Mutating a minibinder against a Lachnospiraceae BRCT domain-containing protein

The target was a BRCT domain-containing protein from Lachnospiraceae, with this sequence: ENNRKLDHLMSHLTVKKEEKTGEQIFRNMNFVITGSVEHFANRAQAKEFIESLGGKVTGSVTSKTNYLINNDTTSNSSKNKKAKELGVPILSEEDFLKMAQQ

The starting minibinder had this sequence: SNSMSVLFYMNPKRPGSVDPADLRRTARRIARRLGEDPDLVALVLRERMRREAGGEANVRLRIEVRVPQ

Backbone model:
């Protein structure tokens, strides 16, 4: 009974080692992360991911910010408003990860 | 689609290497998608992560859930 449940669960769940790349795809790019995250375990791990690919993560949206990452893209938060004012694109985590995998 | 993918960064300098709160949160999200017991998912997930990491330093793991149609 428990073996059946384990086999069923394991058929839908995969855990794989992800090879690190030396590629610096975010070189010279600045990000701000706000809100909760779903695809990363927490924001600190999202920051580490960006930094491992050559990017910077800062706390404030400025004219040098390339992307604001926020899963609530419709929020009236001060960071979303600043991003819209400055023309900084707002990406969900999902959109960001698609960009990173290209 | 209810499929999901999560990245975990494991640090072998901290034995057991995954924050229990982060593991529990992820297990609940997976269990909801699969209609499974979150405690069972957490147990399986922790064991699979330990096996895949193999005691290596600075391992990054991708967890994928495929929801049947």

Every structure and every effect on binding described here came from computation rather than experiment.

The first mutant combined Glu56→Lys, in a binder loop, with Ile63→Met, in the second strand. The starting design could not be placed reliably on the target, so neither old residue had assignable contacts. The mutant's predicted affinity, set against the start, came out behind. Its placement was also uncertain, leaving no structural explanation, and the start remained the best design so far.

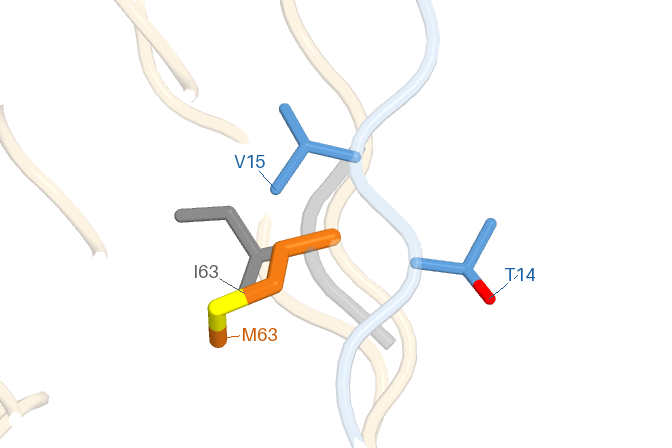
Ile63→Met near target Thr14 and Val15, with the old binder laid onto the new pose, the old side chain gray, the new one orange and target residues blue. Here and below, any dashes link polar atoms that lie close in one sampled model; a bond that most other predictions lack is treated as absent in the text.

Leu7→Phe and Met10→Phe came next, both in the binder's first strand and again without known contacts beforehand. Given this pair, the model expected improved binding, and both were carried forward. Phe7 rested against target Glu18, Phe40 and Phe49 and formed a backbone hydrogen bond with target His39, while Phe10 found no lasting partner. Aromatic packing by Phe7 was a plausible reason, although neither mutation was tested alone.

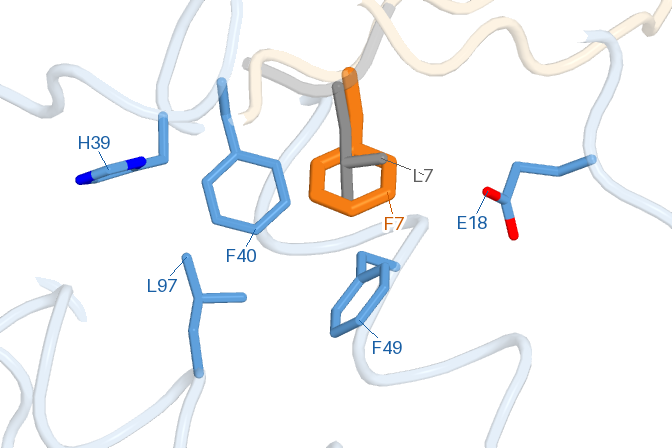
Leu7→Phe among target Glu18, His39, Phe40, Phe49 and Leu97.

Phe7→Gly and Tyr9→Arg replaced that same ring and a nearby binder tyrosine, which lay against target Glu48 and hydrogen-bonded through its backbone to target Gln45. In the prediction, the pair appeared to impair binding severely and was dropped. The binder no longer had a dependable placement. Losing two aromatic side chains, or loosening the strand with flexible glycine, could have been responsible.

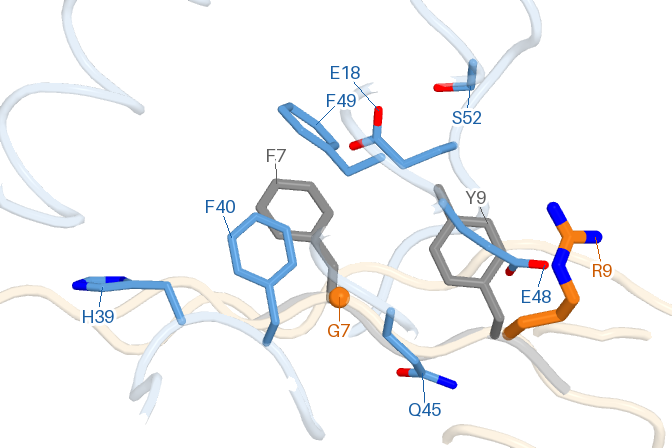
Phe7→Gly and Tyr9→Arg, laid onto the earlier design's pose, near target Phe40, Gln45, Glu48 and Phe49.

Glu64→Asp shortened a second-strand residue whose backbone paired with that of target Thr14. With the binder carrying it, predicted affinity held about steady, and it was not kept. The hydrogen bond survived, though binder Phe7, Arg60 and Leu61 lost some packing. A bond between backbones probably depended little on side-chain length.

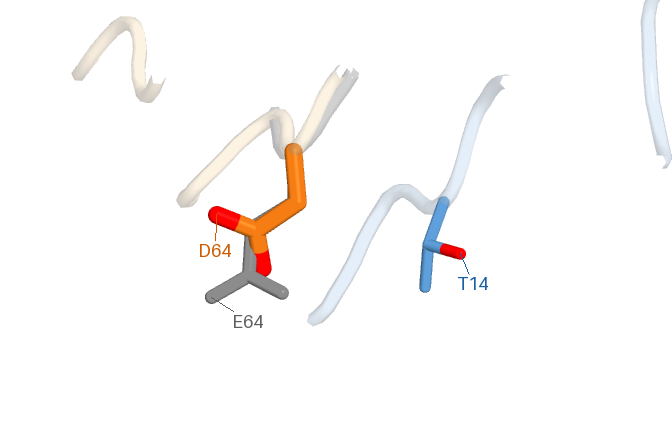
Glu64→Asp beside target Thr14.

Glu52→Thr altered a residue in the binder's second helix that leaned on target Val15. Where this mutation was made, computed affinity was essentially preserved, so the design stayed as it was. Threonine touched target Val15 and Lys16, suggesting that a small neutral side chain could stand in for the acid.

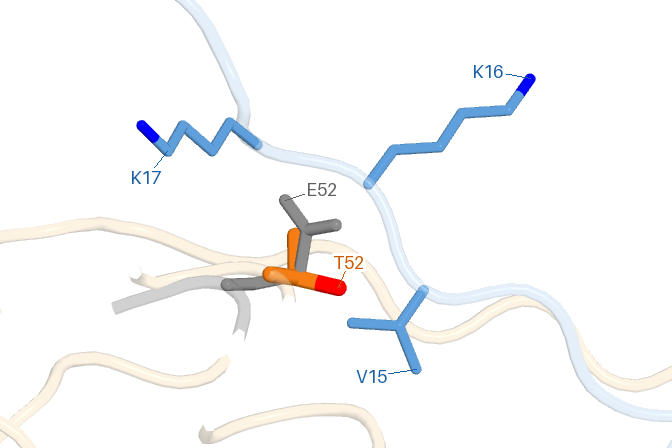
Glu52→Thr near target Val15, Lys16 and Lys17.

Glu52→Lys reversed the charge at that same contact with target Val15. Relative to the best design so far, it made a roughly equivalent binder in the model and was set aside. Lysine still met Val15, as binder Met49 now did, while binder Arg62 came near the similarly charged target Lys16. With acidic, neutral and basic residues faring alike, charge at position 52 seemed unimportant.

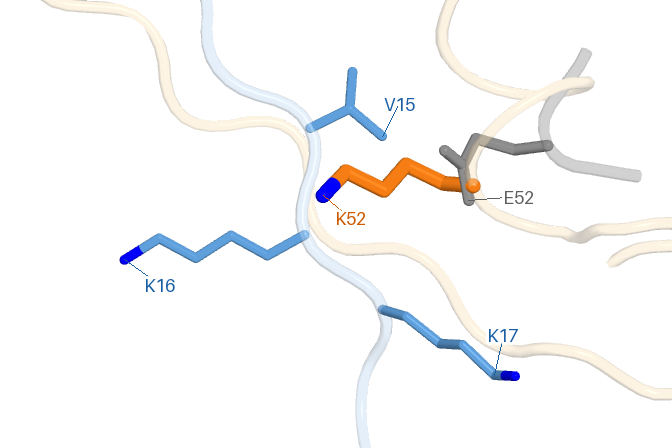
Glu52→Lys near target Val15, Lys16 and Lys17.

Ile30→Tyr changed a residue in the binder's first helix that only grazed target Leu13. This mutant's predicted affinity came out far behind the best design so far, and isoleucine stayed. No reliable binding arrangement emerged. One possibility was that the larger, more polar tyrosine disturbed the binder's own packing.

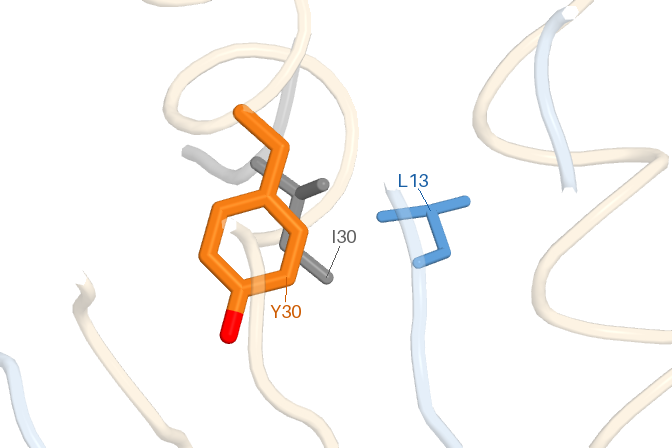
Ile30→Tyr beside target Leu13.

Pro15→Ser fell in a binder loop, at a position with no persistent target contact. Given this mutation, the model expected stronger binding, and it joined the design. Serine had no regular partner either. Elsewhere, binder Arg29 gained a hydrogen bond to the backbone of target Ala41 and binder Val65 met target Leu13, while binder Val6 and Leu45 lost packing against target Phe40 and Leu13, respectively. Releasing proline's backbone constraint may have let the binder settle differently.

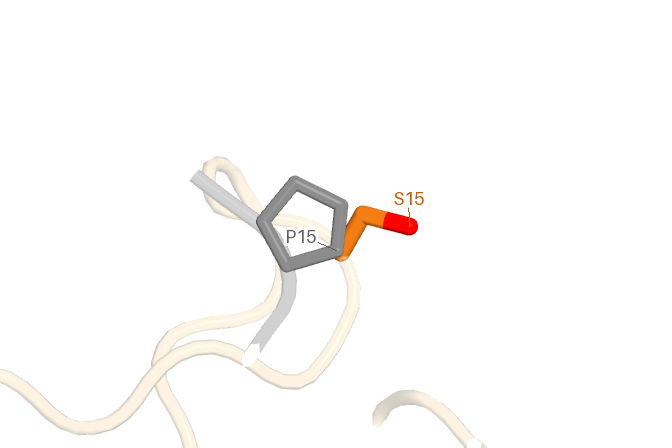
Pro15→Ser, with no target residue close enough to be drawn.

Leu45→Met replaced a second-helix residue that brushed target Leu13 and Val15. It appeared to impair modelled binding and was discarded. Methionine skimmed only Leu13. Despite some new packing elsewhere, the binder lost the recently gained Arg29 and Val65 contacts and a salt bridge from its Arg60 to target Glu18. The more flexible side chain may have supported the surrounding interface less well.

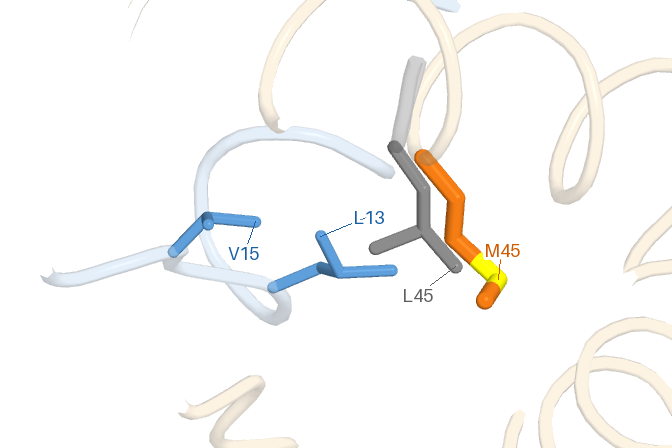
Leu45→Met near target Leu13 and Val15.

Arg48→Glu reversed a charge in the second helix, where arginine lay across target Met10 and Val15. With glutamate there, the binder's expected affinity held roughly level, and arginine was retained. Both packing contacts persisted, although binder Arg29 lost its bond to target Ala41. These nonpolar target residues probably needed only the hydrocarbon stem that both side chains offered.

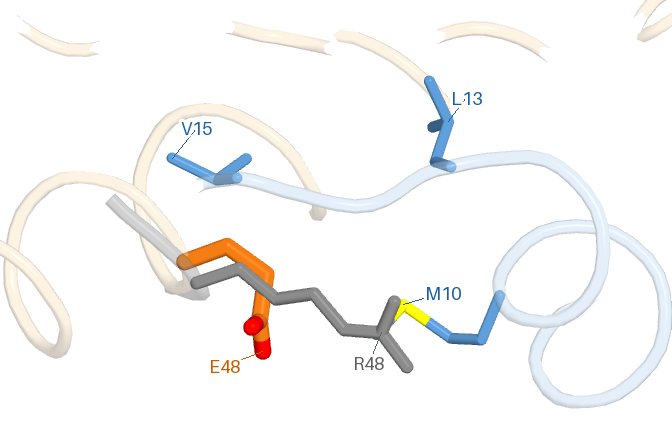
Arg48→Glu near target Met10, Leu13 and Val15.

Phe8→Tyr added a hydroxyl to a first-strand ring that sat against target Ala41. Where it was made, predicted affinity climbed sharply, and this became the best design so far. Yet Tyr8 had no consistent target contact, and binder Arg29 lost its bond to Ala41. The contacts did not explain the gain, which may have reflected a change in the binder's shape or seating.

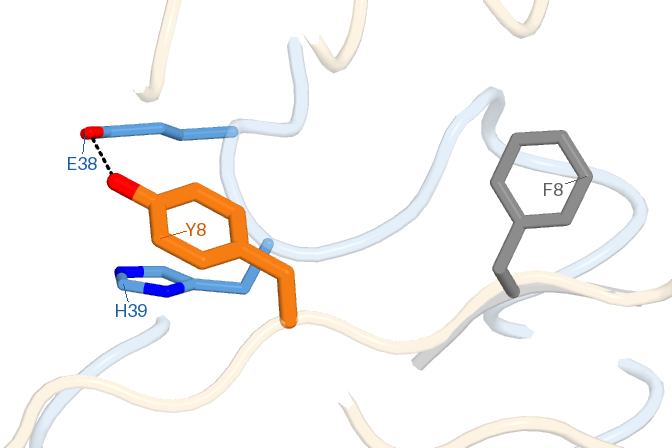
Phe8→Tyr near target Glu38 and His39, with the old binder laid onto the new pose.

Leu45→Met was then tried in the Tyr8 design, where the leucine lightly touched target Val15. Relative to the best design so far, it made a far poorer binder in the prediction and was rejected. Methionine grazed target Leu13 instead, while binder Tyr8 met target Ala41 and binder Ile63 met Leu13. Its failure in both backgrounds suggested that leucine's branched shape helped position the helix.

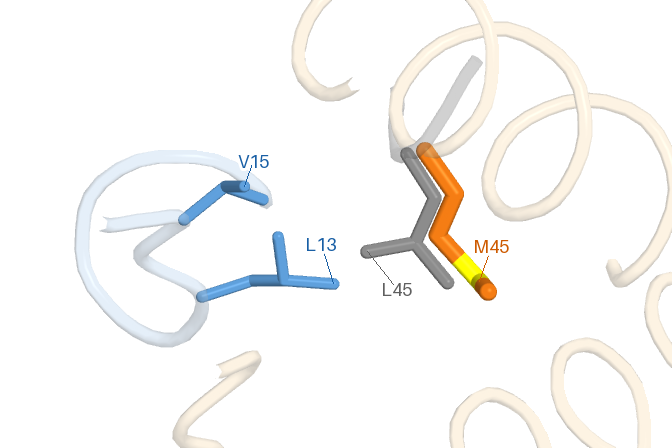
Leu45→Met beside target Leu13 and Val15.

Leu61→Phe enlarged a second-strand residue nestled against target Val15 and Lys17. Its computed affinity, set against the best design so far, came out behind, so leucine remained. The ring kept both partners and added target Lys16, and binder Met4 and Tyr9 gained contacts. However, binder Leu40 parted from target Lys5, and binder Glu52 from target Val15 and Lys16. The extra bulk may have nudged the second helix away.

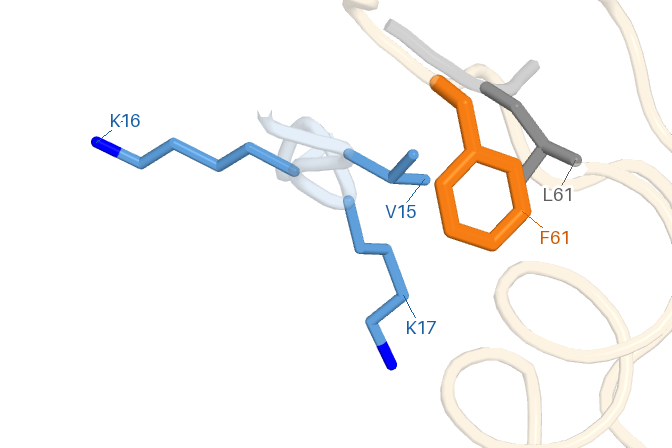
Leu61→Phe near target Val15, Lys16 and Lys17.

Tyr8→Phe was paired with Arg46→Glu, in the second helix; neither old residue touched the target consistently. Given both mutations, the model expected greatly diminished binding, and neither was kept. Phe8 returned to target Ala41, while Glu46 had no lasting partner. Binder Ile30 and Leu34 gained packing with target Leu13, and binder Ile63 lost target Val15. Undoing the earlier tyrosine substitution was a likely cause, but the charge reversal could also have contributed.

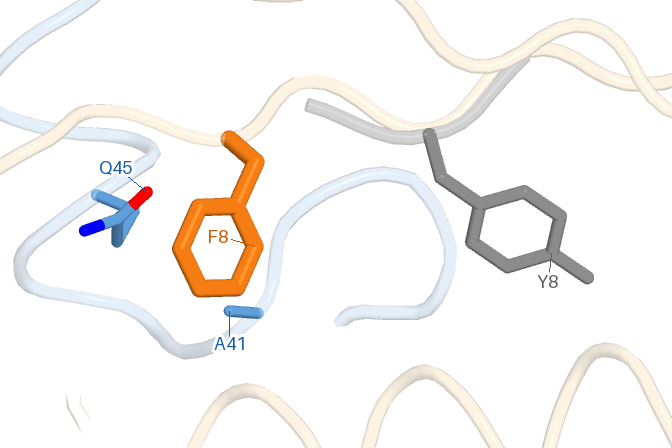
Tyr8→Phe near target Ala41 and Gln45, with the old binder laid onto the new pose.

Arg48→Val revisited the second-helix arginine, which still covered target Met10 and Val15 and now also hydrogen-bonded to the backbone of target Leu13. It appeared to have little effect on predicted binding and was not adopted. Valine kept the packing without the hydrogen bond, again suggesting that nonpolar contact sufficed. Other changes may have offset one another: binder Lys13 gained a salt bridge with target Glu48 and binder Tyr9 gained contacts, while binder Arg29 lost a bond to target Phe40.

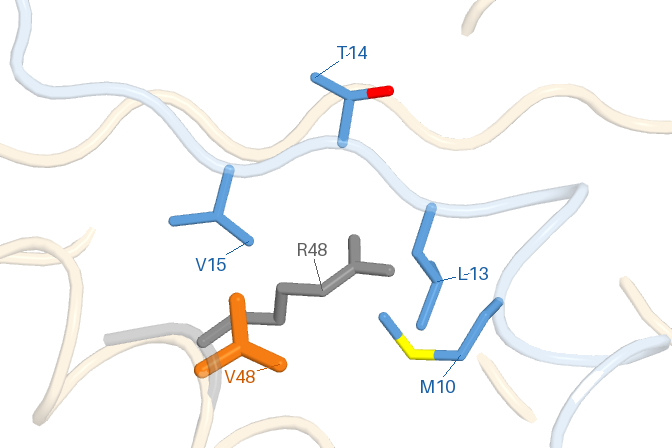
Arg48→Val near target Met10, Leu13, Thr14 and Val15.

Arg62→Ser trimmed a second-strand residue that paired backbone to backbone with target Lys16. With serine in place, modelled affinity held about steady, and the design was left unchanged. The pairing remained, and serine both touched and hydrogen-bonded to target Glu18. That extra bond may have earned little because polar groups must give up water to pair with each other.

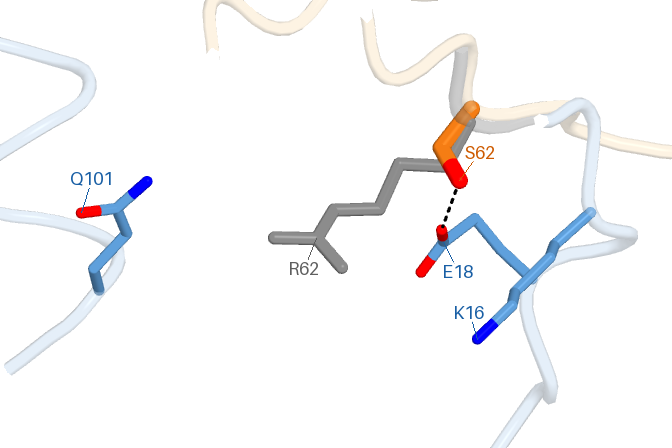
Arg62→Ser near target Lys16, Glu18 and Gln101.

Val59→Ala shrank a binder loop residue that rested on target Lys17. Where this was done, expected affinity was largely preserved, and valine stayed. Alanine made no sustained contact with the target, implying that this bit of packing was dispensable.

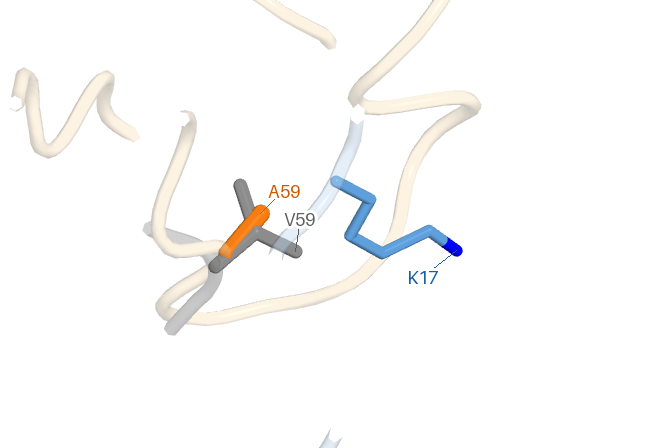
Val59→Ala beside target Lys17.

Arg29→Tyr replaced the first-helix arginine, which by now hydrogen-bonded to the backbone of target Val37, Glu38 and Phe40. Relative to the best design so far, it made a much weaker binder by prediction and was dropped. Tyrosine lay against Glu38 but formed none of those bonds. Arginine's guanidinium group can donate to several carbonyl oxygens at once, a role that a lone hydroxyl probably could not fill.

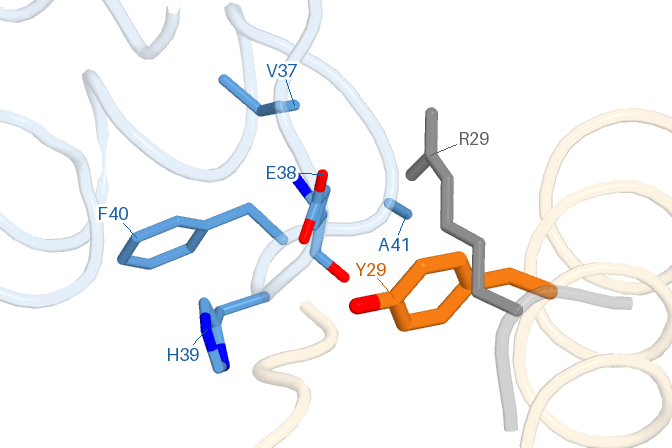
Arg29→Tyr near target Val37, Glu38, His39, Phe40 and Ala41.

Tyr8→Ala removed the first-strand ring, which had no regular partner on the target. The mutant's predicted affinity came out far behind the best design so far, and tyrosine was retained. Alanine made only glancing contact with target His39, and binder Ile30 gained packing with target Leu13. Since both alanine and phenylalanine fared much worse, the hydroxyl-bearing ring may have organized the binder itself.

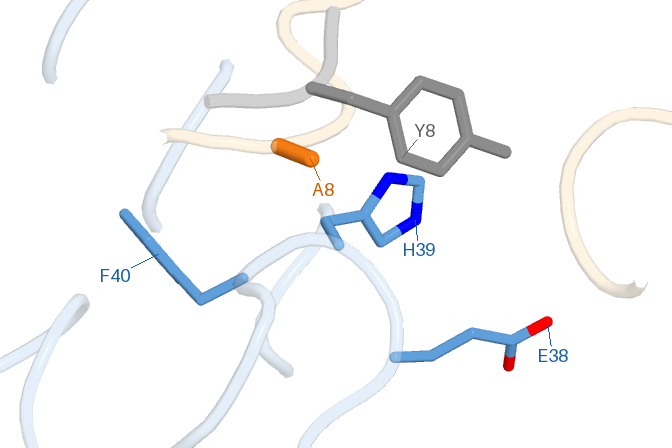
Tyr8→Ala near target Glu38, His39 and Phe40.

The best design overall carried Leu7→Phe, Phe8→Tyr, Met10→Phe and Pro15→Ser. It was predicted to bind far better than the start, and its interface was modelled with confidence. Its sequence was: SNSMSVFYYFNPKRSGSVDPADLRRTARRIARRLGEDPDLVALVLRERMRREAGGEANVRLRIEVRVPQ

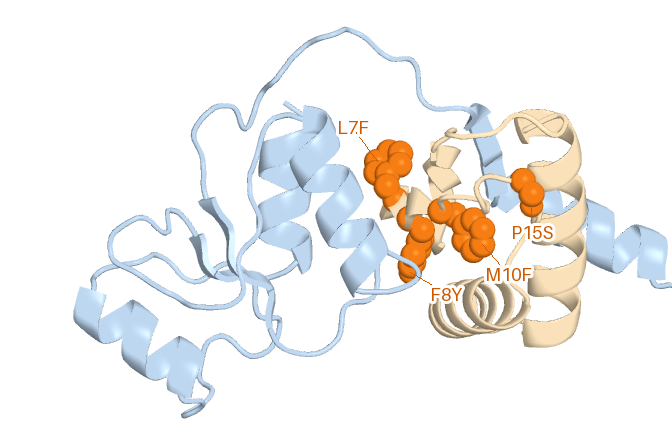
The whole final complex, with the target pale blue, the binder pale orange and side chains that differ from the start as orange spheres.

The predictions favored a binder that laid its second strand alongside the target, pairing the backbones of binder Arg60, Arg62, Glu64 and Arg66 with target Glu18, Lys16, Thr14 and His12, respectively. Shorter side chains were tolerated at binder positions 62 and 64, but position 61 preferred leucine to the bulkier phenylalanine. Beside the strand, binder Leu40, Val41 and Val44 supplied nonpolar contact with target Leu9, though they were never varied. Binder positions 48 and 52 seemed to need some packing surface for target Val15 rather than any particular charge. The clearest direct side-chain requirement was binder Arg29, donating hydrogen bonds to the backbone of the target loop from Val37 to Phe40.

The predictions also favored binder residues with little or no target contact: tyrosine at 8, serine at 15, isoleucine at 30 and leucine at 45. Phenylalanines at 7 and 10 were supported only as a pair, and neither was among the final interface contacts. The changes to avoid were phenylalanine or alanine at 8, tyrosine at 29 or 30, methionine at 45, phenylalanine at 61, and the pairings of Gly7 with Arg9 and Lys56 with Met63.